The target is a type II toxin-antitoxin system RelE/ParE family toxin from Bacteroidota, possibly a single domain of it: MNVYFSATAIRALDKIYLWYKLQRLTKIGKNKRAAIIKKSKLLKDNPYIGQMEEQLEHLNQDHRYLVEGEHKIIYRIENQNVIITDVFDTRQDPEKMKP

The starting binder is an antibody Fv: VH: EVQLVESGGGLVQPGGSLRLSCAASGFSISLYDMDWVRQAPGKGLEWVADVYPYSEYKIYNQRFKGRFTLSVDRSKNTLYLQMNSLRAEDTAVYYCARDTWYGTSADYWGQGTLVTVSS VL: DIQMTQSPSSLSASVGDRVTITCKASQDIRKFLAWYQQKPGKAPKLLIYSASNLQTGVPSRFSGSGSGTDFTLTISSLQPEDFATYYCQQELGFPVTFGQGTKVEIK

The site includes helical stretches from Ile10 to Lys21 and from Thr26 to Lys41, the loop residues Arg24 and Leu25 between them, and Phe5 on a strand. Binder residues carry H: (heavy) or L: (light) and are numbered sequentially along each chain; target residues have no prefix.

All structures and outcomes here are computed, and none is confirmed by experiment. Each candidate is compared with the parent sequence, the best design so far. At first this is the starting binder, which has no reliable predicted placement on the target.

## Candidate 1

Problem: With glutamate in place of H:Asp50 and leucine in place of L:Phe94, is the binder predicted to bind worse?

Solution: Yes, worse. An acid lengthens in CDR-H2 and CDR-L3 loses a ring, but neither design docks reliably, so contacts cannot explain the result.

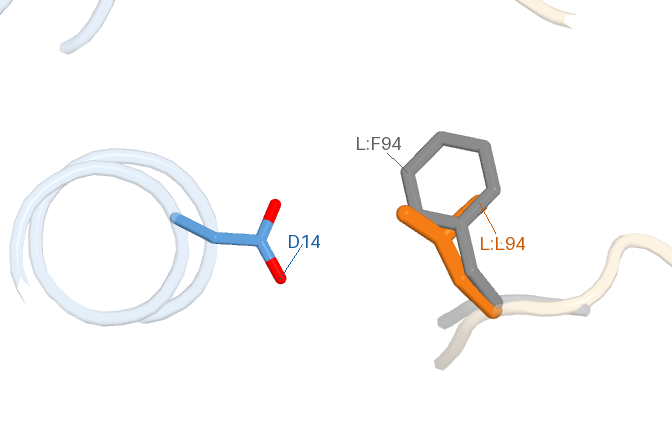
Leucine in place of L:Phe94 with Asp14; close-ups show old side chains in gray, new ones in orange and target residues in blue. Only one of the repeated predictions is pictured each time, with dashes for its possible hydrogen bonds; the text counts only contacts that most of the models share.

## Candidate 2

Problem: Is isoleucine in place of H:Tyr54, with glycine in place of H:Tyr57, worth synthesizing for tighter binding?

Solution: No, it is predicted to bind worse. CDR-H2 gives up two aromatic side chains, and its placement stays uncertain.

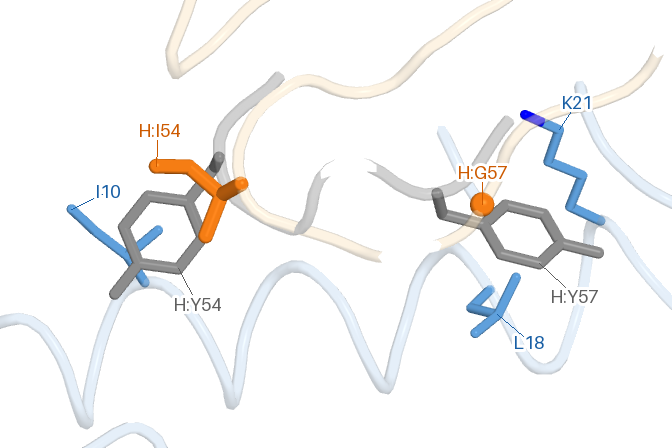
H:Ile54 and H:Gly57 with Ile10, Leu18 and Lys21.

## Candidate 3

Problem: What verdict describes the predicted effect of glutamine in place of H:Asp33 and tryptophan in place of H:Tyr57?

Solution: Decline. CDR-H1 loses a negative charge and CDR-H2 gains bulk, with no dependable contacts to show which matters.

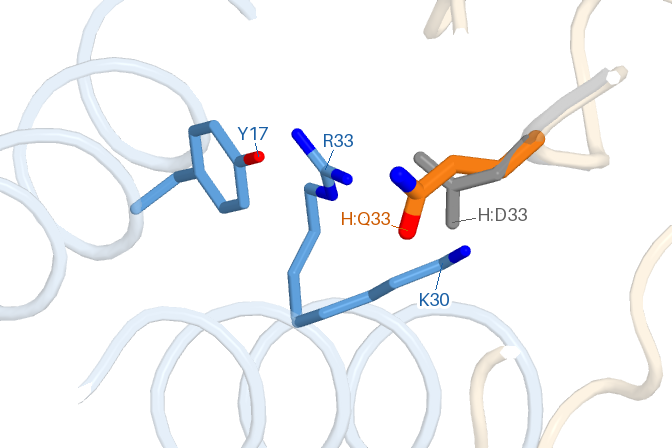
H:Gln33 with Tyr17, Lys30 and Arg33.

## Candidate 4

Problem: Is predicted binding worse or better with lysine in place of H:Tyr57, tryptophan in place of H:Tyr102, phenylalanine in place of H:Gly103 and aspartate in place of L:Phe32?

Solution: Worse. CDR-H3 grows bulkier while charges replace rings in CDR-H2 and CDR-L1. The interface remains undefined.

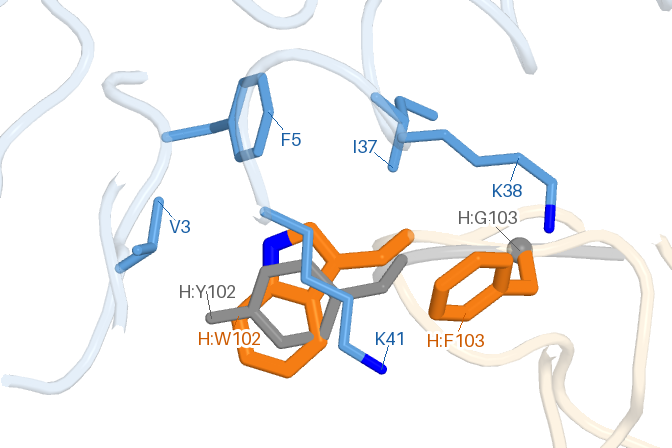
H:Trp102 and H:Phe103 with Phe5, Ile37, Lys38 and Lys41.

## Candidate 5

Problem: Could glutamate in place of H:Asp33 and tyrosine in place of L:Phe32 cost the binder some grip?

Solution: Yes, the predicted grip loosens. These conservative edits add only a methylene and a hydroxyl, and no trustworthy structure explains the loss.

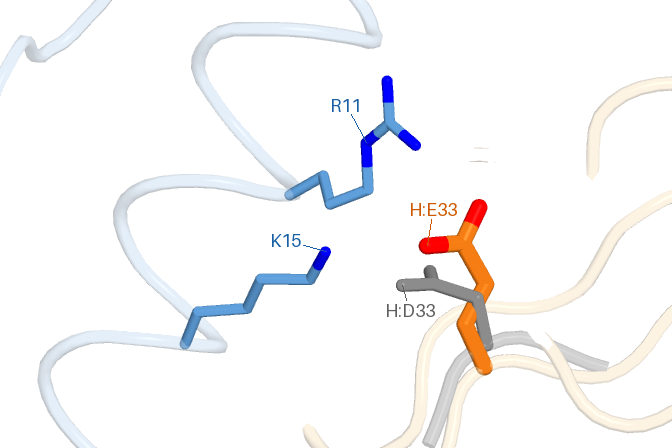
H:Glu33 with Arg11 and Lys15.

## Candidate 6

Problem: With phenylalanine in place of H:Tyr52, glutamine in place of H:Tyr54, tyrosine in place of H:Ile59 and tryptophan in place of L:Phe32, is binding expected to worsen?

Solution: No, it is predicted to be about equal. Reshuffling the aromatics of CDR-H2 and CDR-L1 leaves the docking unsettled, and the parent sequence stays.

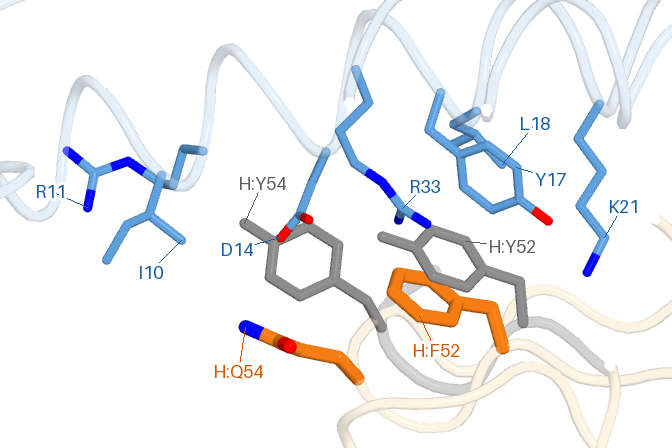
H:Phe52 and H:Gln54 with Asp14, Tyr17, Leu18 and Arg33.

## Candidate 7

Problem: Does phenylalanine in place of H:Tyr52, with glutamine in place of L:Glu91, merit synthesis for tighter binding?

Solution: No, the prediction is weaker binding. CDR-H2 loses a hydroxyl and CDR-L3 an acid, with no reliable contacts to compare.

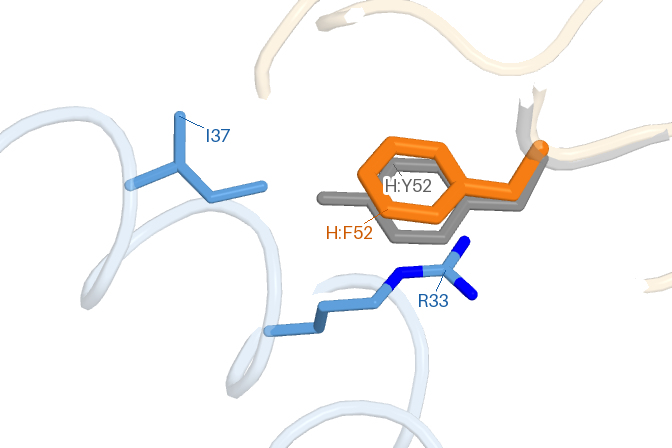
H:Phe52 with Arg33 and Ile37.

## Candidate 8

Problem: What is predicted for isoleucine in place of H:Tyr57 and tyrosine in place of L:Ser50?

Solution: Decline. A ring leaves CDR-H2 and another appears in CDR-L2, but the complex is too uncertain to supply a reason.

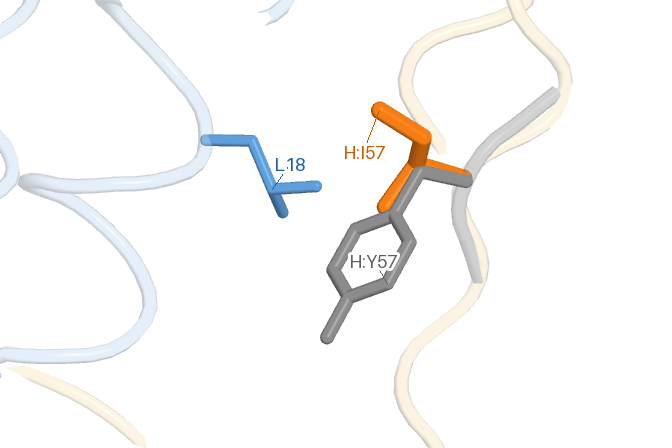
H:Ile57 with Leu18.

## Candidate 9

Problem: Is modelled binding worse or better with aspartate in place of H:Tyr57 and serine in place of H:Tyr102?

Solution: Worse. Small polar groups replace two rings, and no clear interface emerges. Every candidate replacing H:Tyr57 so far has fallen behind, though always with other edits present.

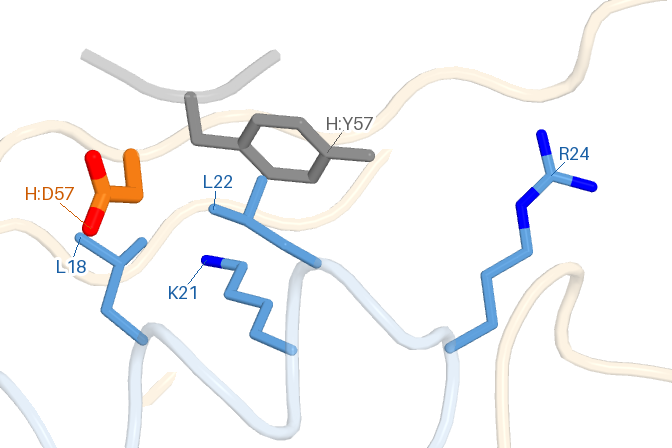
H:Asp57 with Leu18, Lys21 and Arg24.

## Candidate 10

Problem: Could lysine in place of L:Phe32 and tyrosine in place of L:Ser50 weaken the binder's hold?

Solution: Yes, the predicted hold weakens. Added positive charge may suit this lysine-rich site poorly, but there is no settled structure to check that against.

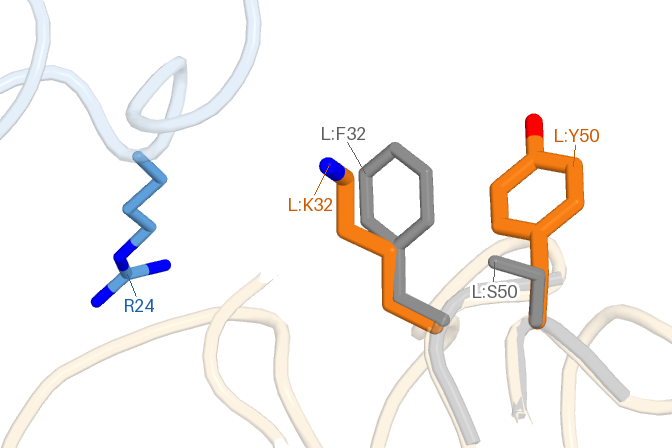
L:Lys32 and L:Tyr50 with Arg24.

## Candidate 11

Problem: With serine in place of H:Thr100 and leucine in place of L:Gly93, is the binder expected to bind worse?

Solution: No, about equally in the prediction. CDR-H3 sheds a methyl and CDR-L3 gains a hydrophobic side chain. Placement is still uncertain, and the starting binder remains the parent sequence.

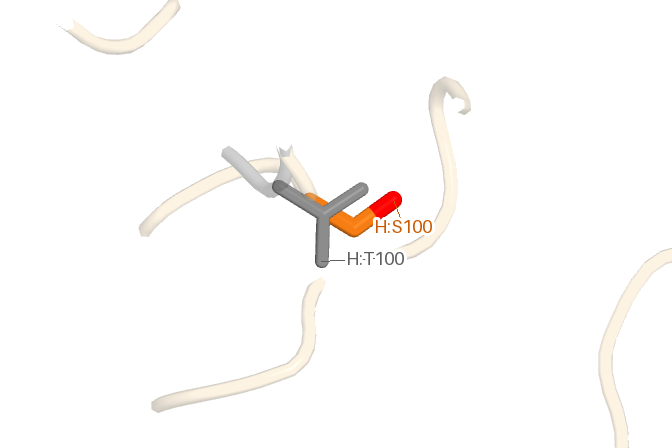
H:Ser100, with no target residue close enough to draw.

## Candidate 12

Problem: Is serine in place of both H:Thr100 and L:Phe94 worth synthesizing for tighter binding?

Solution: Yes, likely worth it: predicted binding is far better. The binder now has a defined placement. H:Ser100 makes a backbone hydrogen bond with Lys30, while L:Ser94 grazes Arg24 and Thr26.

H:Ser100 brought no gain alongside L:Leu93, so a small polar residue at L:94 may be what lets CDR-L3 approach the target. Neither edit is tested alone, however. Both enter the parent sequence.

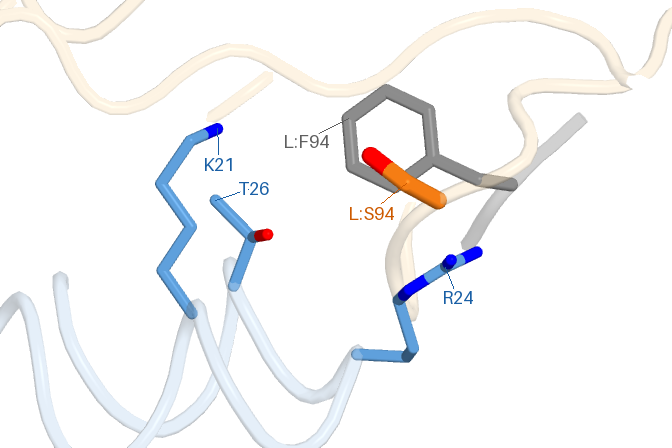
L:Ser94 with Lys21, Arg24 and Thr26.

## Candidate 13

Problem: Which word sums up the prediction for glycine in place of H:Pro53, glutamate in place of H:Asp99, phenylalanine in place of H:Trp101 and aspartate in place of H:Gly103?

Solution: Improvement. H:Asp99 only brushed Lys30, whereas the longer glutamate forms a salt bridge with it. H:Asp103 keeps the glycine's backbone hydrogen bond to Lys30 and adds a salt bridge with Lys27.

H:Phe101 preserves the tryptophan's contacts with Arg33 and Ile37. H:53 makes no lasting contact before or after, and the unedited H:Tyr52 gains a hydrogen bond to Arg33. Pairing acids with lysines plausibly explains the gain, though no edit is isolated. All four carry forward.

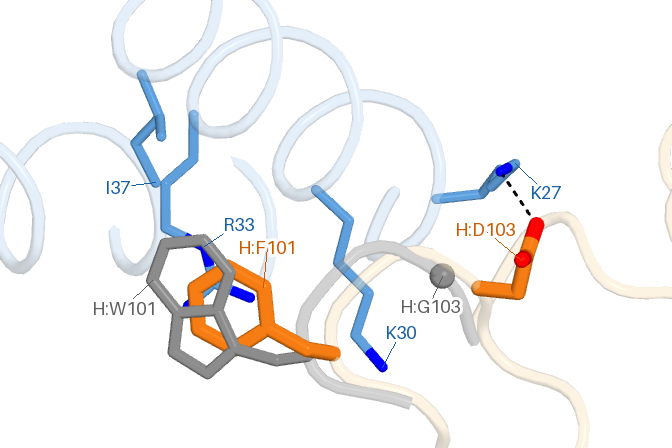
H:Phe101 and H:Asp103 with Lys27, Lys30, Arg33 and Ile37.

## Candidate 14

Problem: Is predicted binding worse or better with tryptophan in place of H:Tyr52, phenylalanine in place of H:Tyr54, isoleucine in place of L:Leu92 and asparagine in place of L:Ser94?

Solution: Worse. H:Tyr52 hydrogen-bonded to Asp14 and Arg33 and lay against Tyr17, Leu18 and Lys21. Tryptophan loses those bonds and rests on Leu13, Asp14, Arg33 and Ile37. The ring at H:54 moves from Asp14 to Phe5 and Ile10, and H:Asp33 leaves Tyr17 and Lys21 for Arg33.

In CDR-L3, the backbone pairing of L:92 slips from Thr26 and Lys27 to Leu25 and Thr26, while L:Asn94 leans on Lys21. The interface seems to shift into a poorer fit, with no single edit identifiable as the cause.

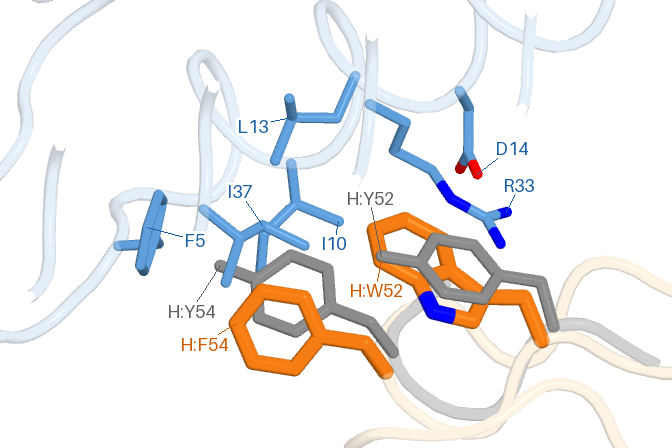
H:Trp52 and H:Phe54 with Phe5, Ile10, Asp14, Arg33 and Ile37.

## Candidate 15

Problem: Could glutamate in place of H:Phe101 and aspartate in place of H:Thr104 cost the binder some grip?

Solution: Yes, the predicted grip loosens greatly, and the binder no longer docks reliably. H:Phe101 lay against Arg33 and Ile37, and H:Thr104 against Thr26 and Lys27. Even at a basic site, acids may be poor substitutes for residues that supply close packing, especially beside hydrophobic Ile37.

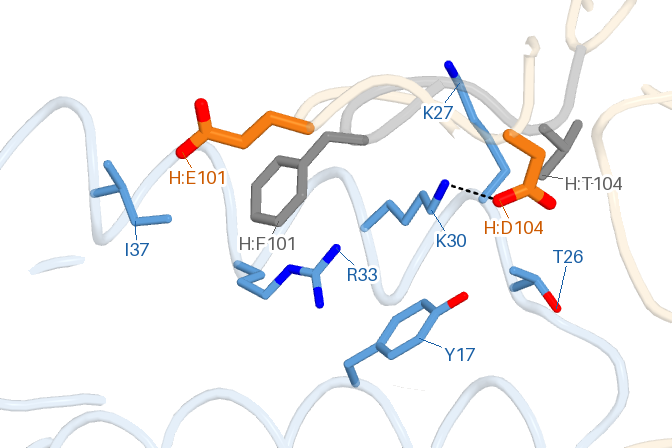
H:Glu101 and H:Asp104 with Thr26, Lys27, Arg33 and Ile37.

## Candidate 16

Problem: With leucine in place of H:Tyr52 and alanine in place of L:Gly93, is binding predicted to worsen?

Solution: No, it is predicted to be far better. Leucine gives up the tyrosine's hydrogen bonds and keeps only the contact with Tyr17. L:Ala93 sits against Arg24, which glycine merely skimmed. H:Tyr54 gains contact with Phe5 and Ile37, and H:Asp33 trades Tyr17 and Lys21 for a salt bridge with Arg33.

That trade also occurs in candidate 14, so it does not guarantee a gain. A more compact H:52 may let CDR-H2 settle while the alanine methyl fills a gap, but their contributions cannot be separated. Both join the parent sequence.

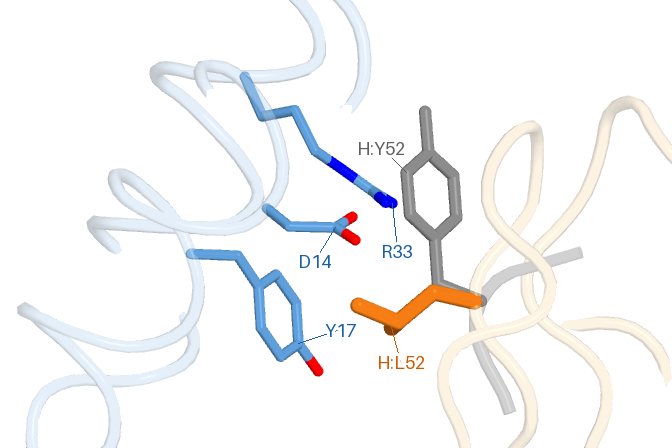
H:Leu52 with Asp14, Tyr17 and Arg33.

## Candidate 17

Problem: Is proline in place of H:Asp33, with asparagine in place of H:Asp50, worth synthesizing for tighter binding?

Solution: No, predicted binding is far worse, and the placement becomes uncertain. H:Asp33 formed salt bridges with Lys30 and Arg33, whereas H:Asp50 only grazed Tyr17. Losing those bridges is the likelier cause, although proline may also distort CDR-H1.

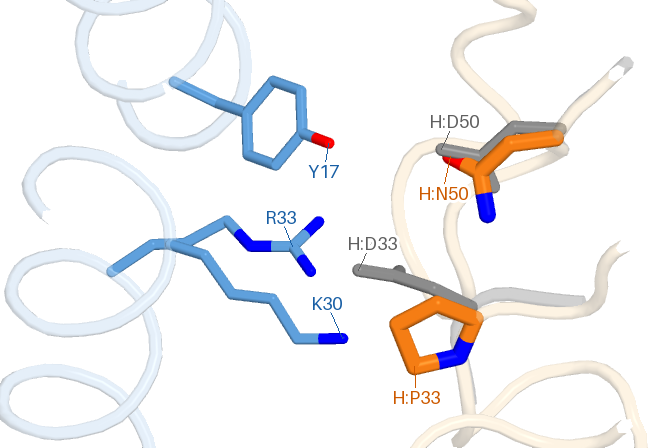
H:Pro33 and H:Asn50 with Tyr17, Lys30 and Arg33.

## Candidate 18

Problem: What is the predicted effect of threonine in place of H:Gly53 and phenylalanine in place of H:Ser100?

Solution: Decline, and a steep one, with no dependable interface left. H:Gly53 lightly touched Arg33, and H:Ser100 made a backbone hydrogen bond with Lys30. Either larger side chain may crowd this helix.

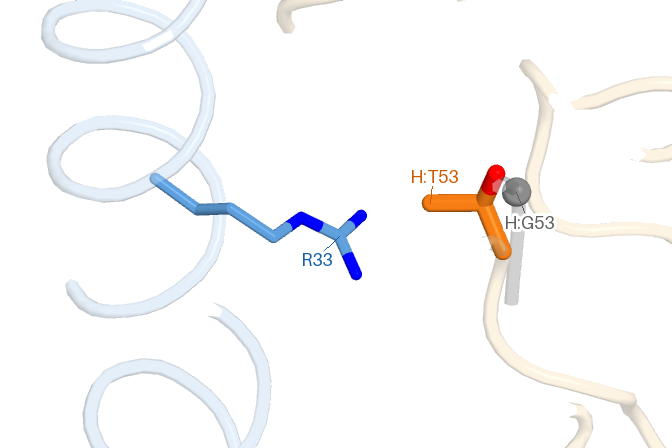
H:Thr53 with Arg33.

## What the target asks of a binder

The best design is candidate 16, with a confidently modelled interface and far better predicted binding than the start: VH: EVQLVESGGGLVQPGGSLRLSCAASGFSISLYDMDWVRQAPGKGLEWVADVLGYSEYKIYNQRFKGRFTLSVDRSKNTLYLQMNSLRAEDTAVYYCARESFYDTSADYWGQGTLVTVSS VL: DIQMTQSPSSLSASVGDRVTITCKASQDIRKFLAWYQQKPGKAPKLLIYSASNLQTGVPSRFSGSGSGTDFTLTISSLQPEDFATYYCQQELASPVTFGQGTKVEIK

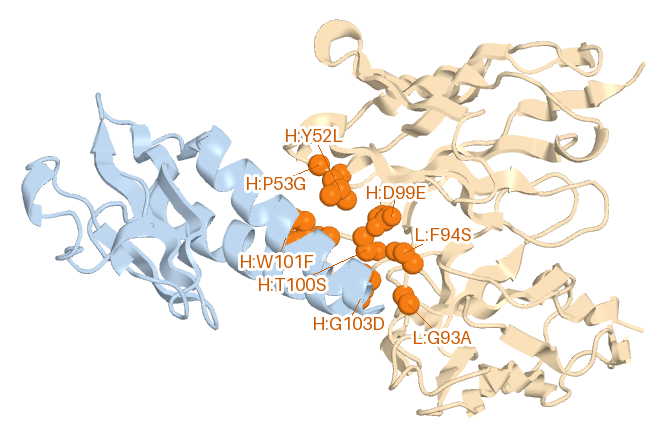
The final complex, with the target in pale blue, the binder in pale orange and side chains that differ from the start as orange spheres.

The predictions favor acids placed to meet specific basic residues: H:Asp33 for Lys30 and Arg33, H:Glu99 for Lys30, and H:Asp103 for Lys27. Around them they favor hydrophobic and aromatic packing. H:Phe101 and H:Tyr102 cover Ala34, with H:Phe101 also reaching Ile37. H:Tyr54 meets Phe5 and Ile37, H:Leu52 and H:Ile59 meet Tyr17, and H:Tyr57 meets Leu18. On the light chain, L:Phe32 lies against Lys27, and L:Leu92 rests on Leu25 while pairing its backbone with Thr26 and Lys27.

Small residues appear to suit the close approaches: H:Gly53, H:Ser100 at Lys30, L:Ala93 at Arg24, and the hydrogen-bonding H:Ser55 and L:Ser94 at Asp14 and Thr26, respectively. The predictions argue against removing the acid at H:33, putting acids at H:101 and H:104, or adding bulk at H:52, H:53, H:100 and L:94. Each of these lessons is inferred from edits made in combination.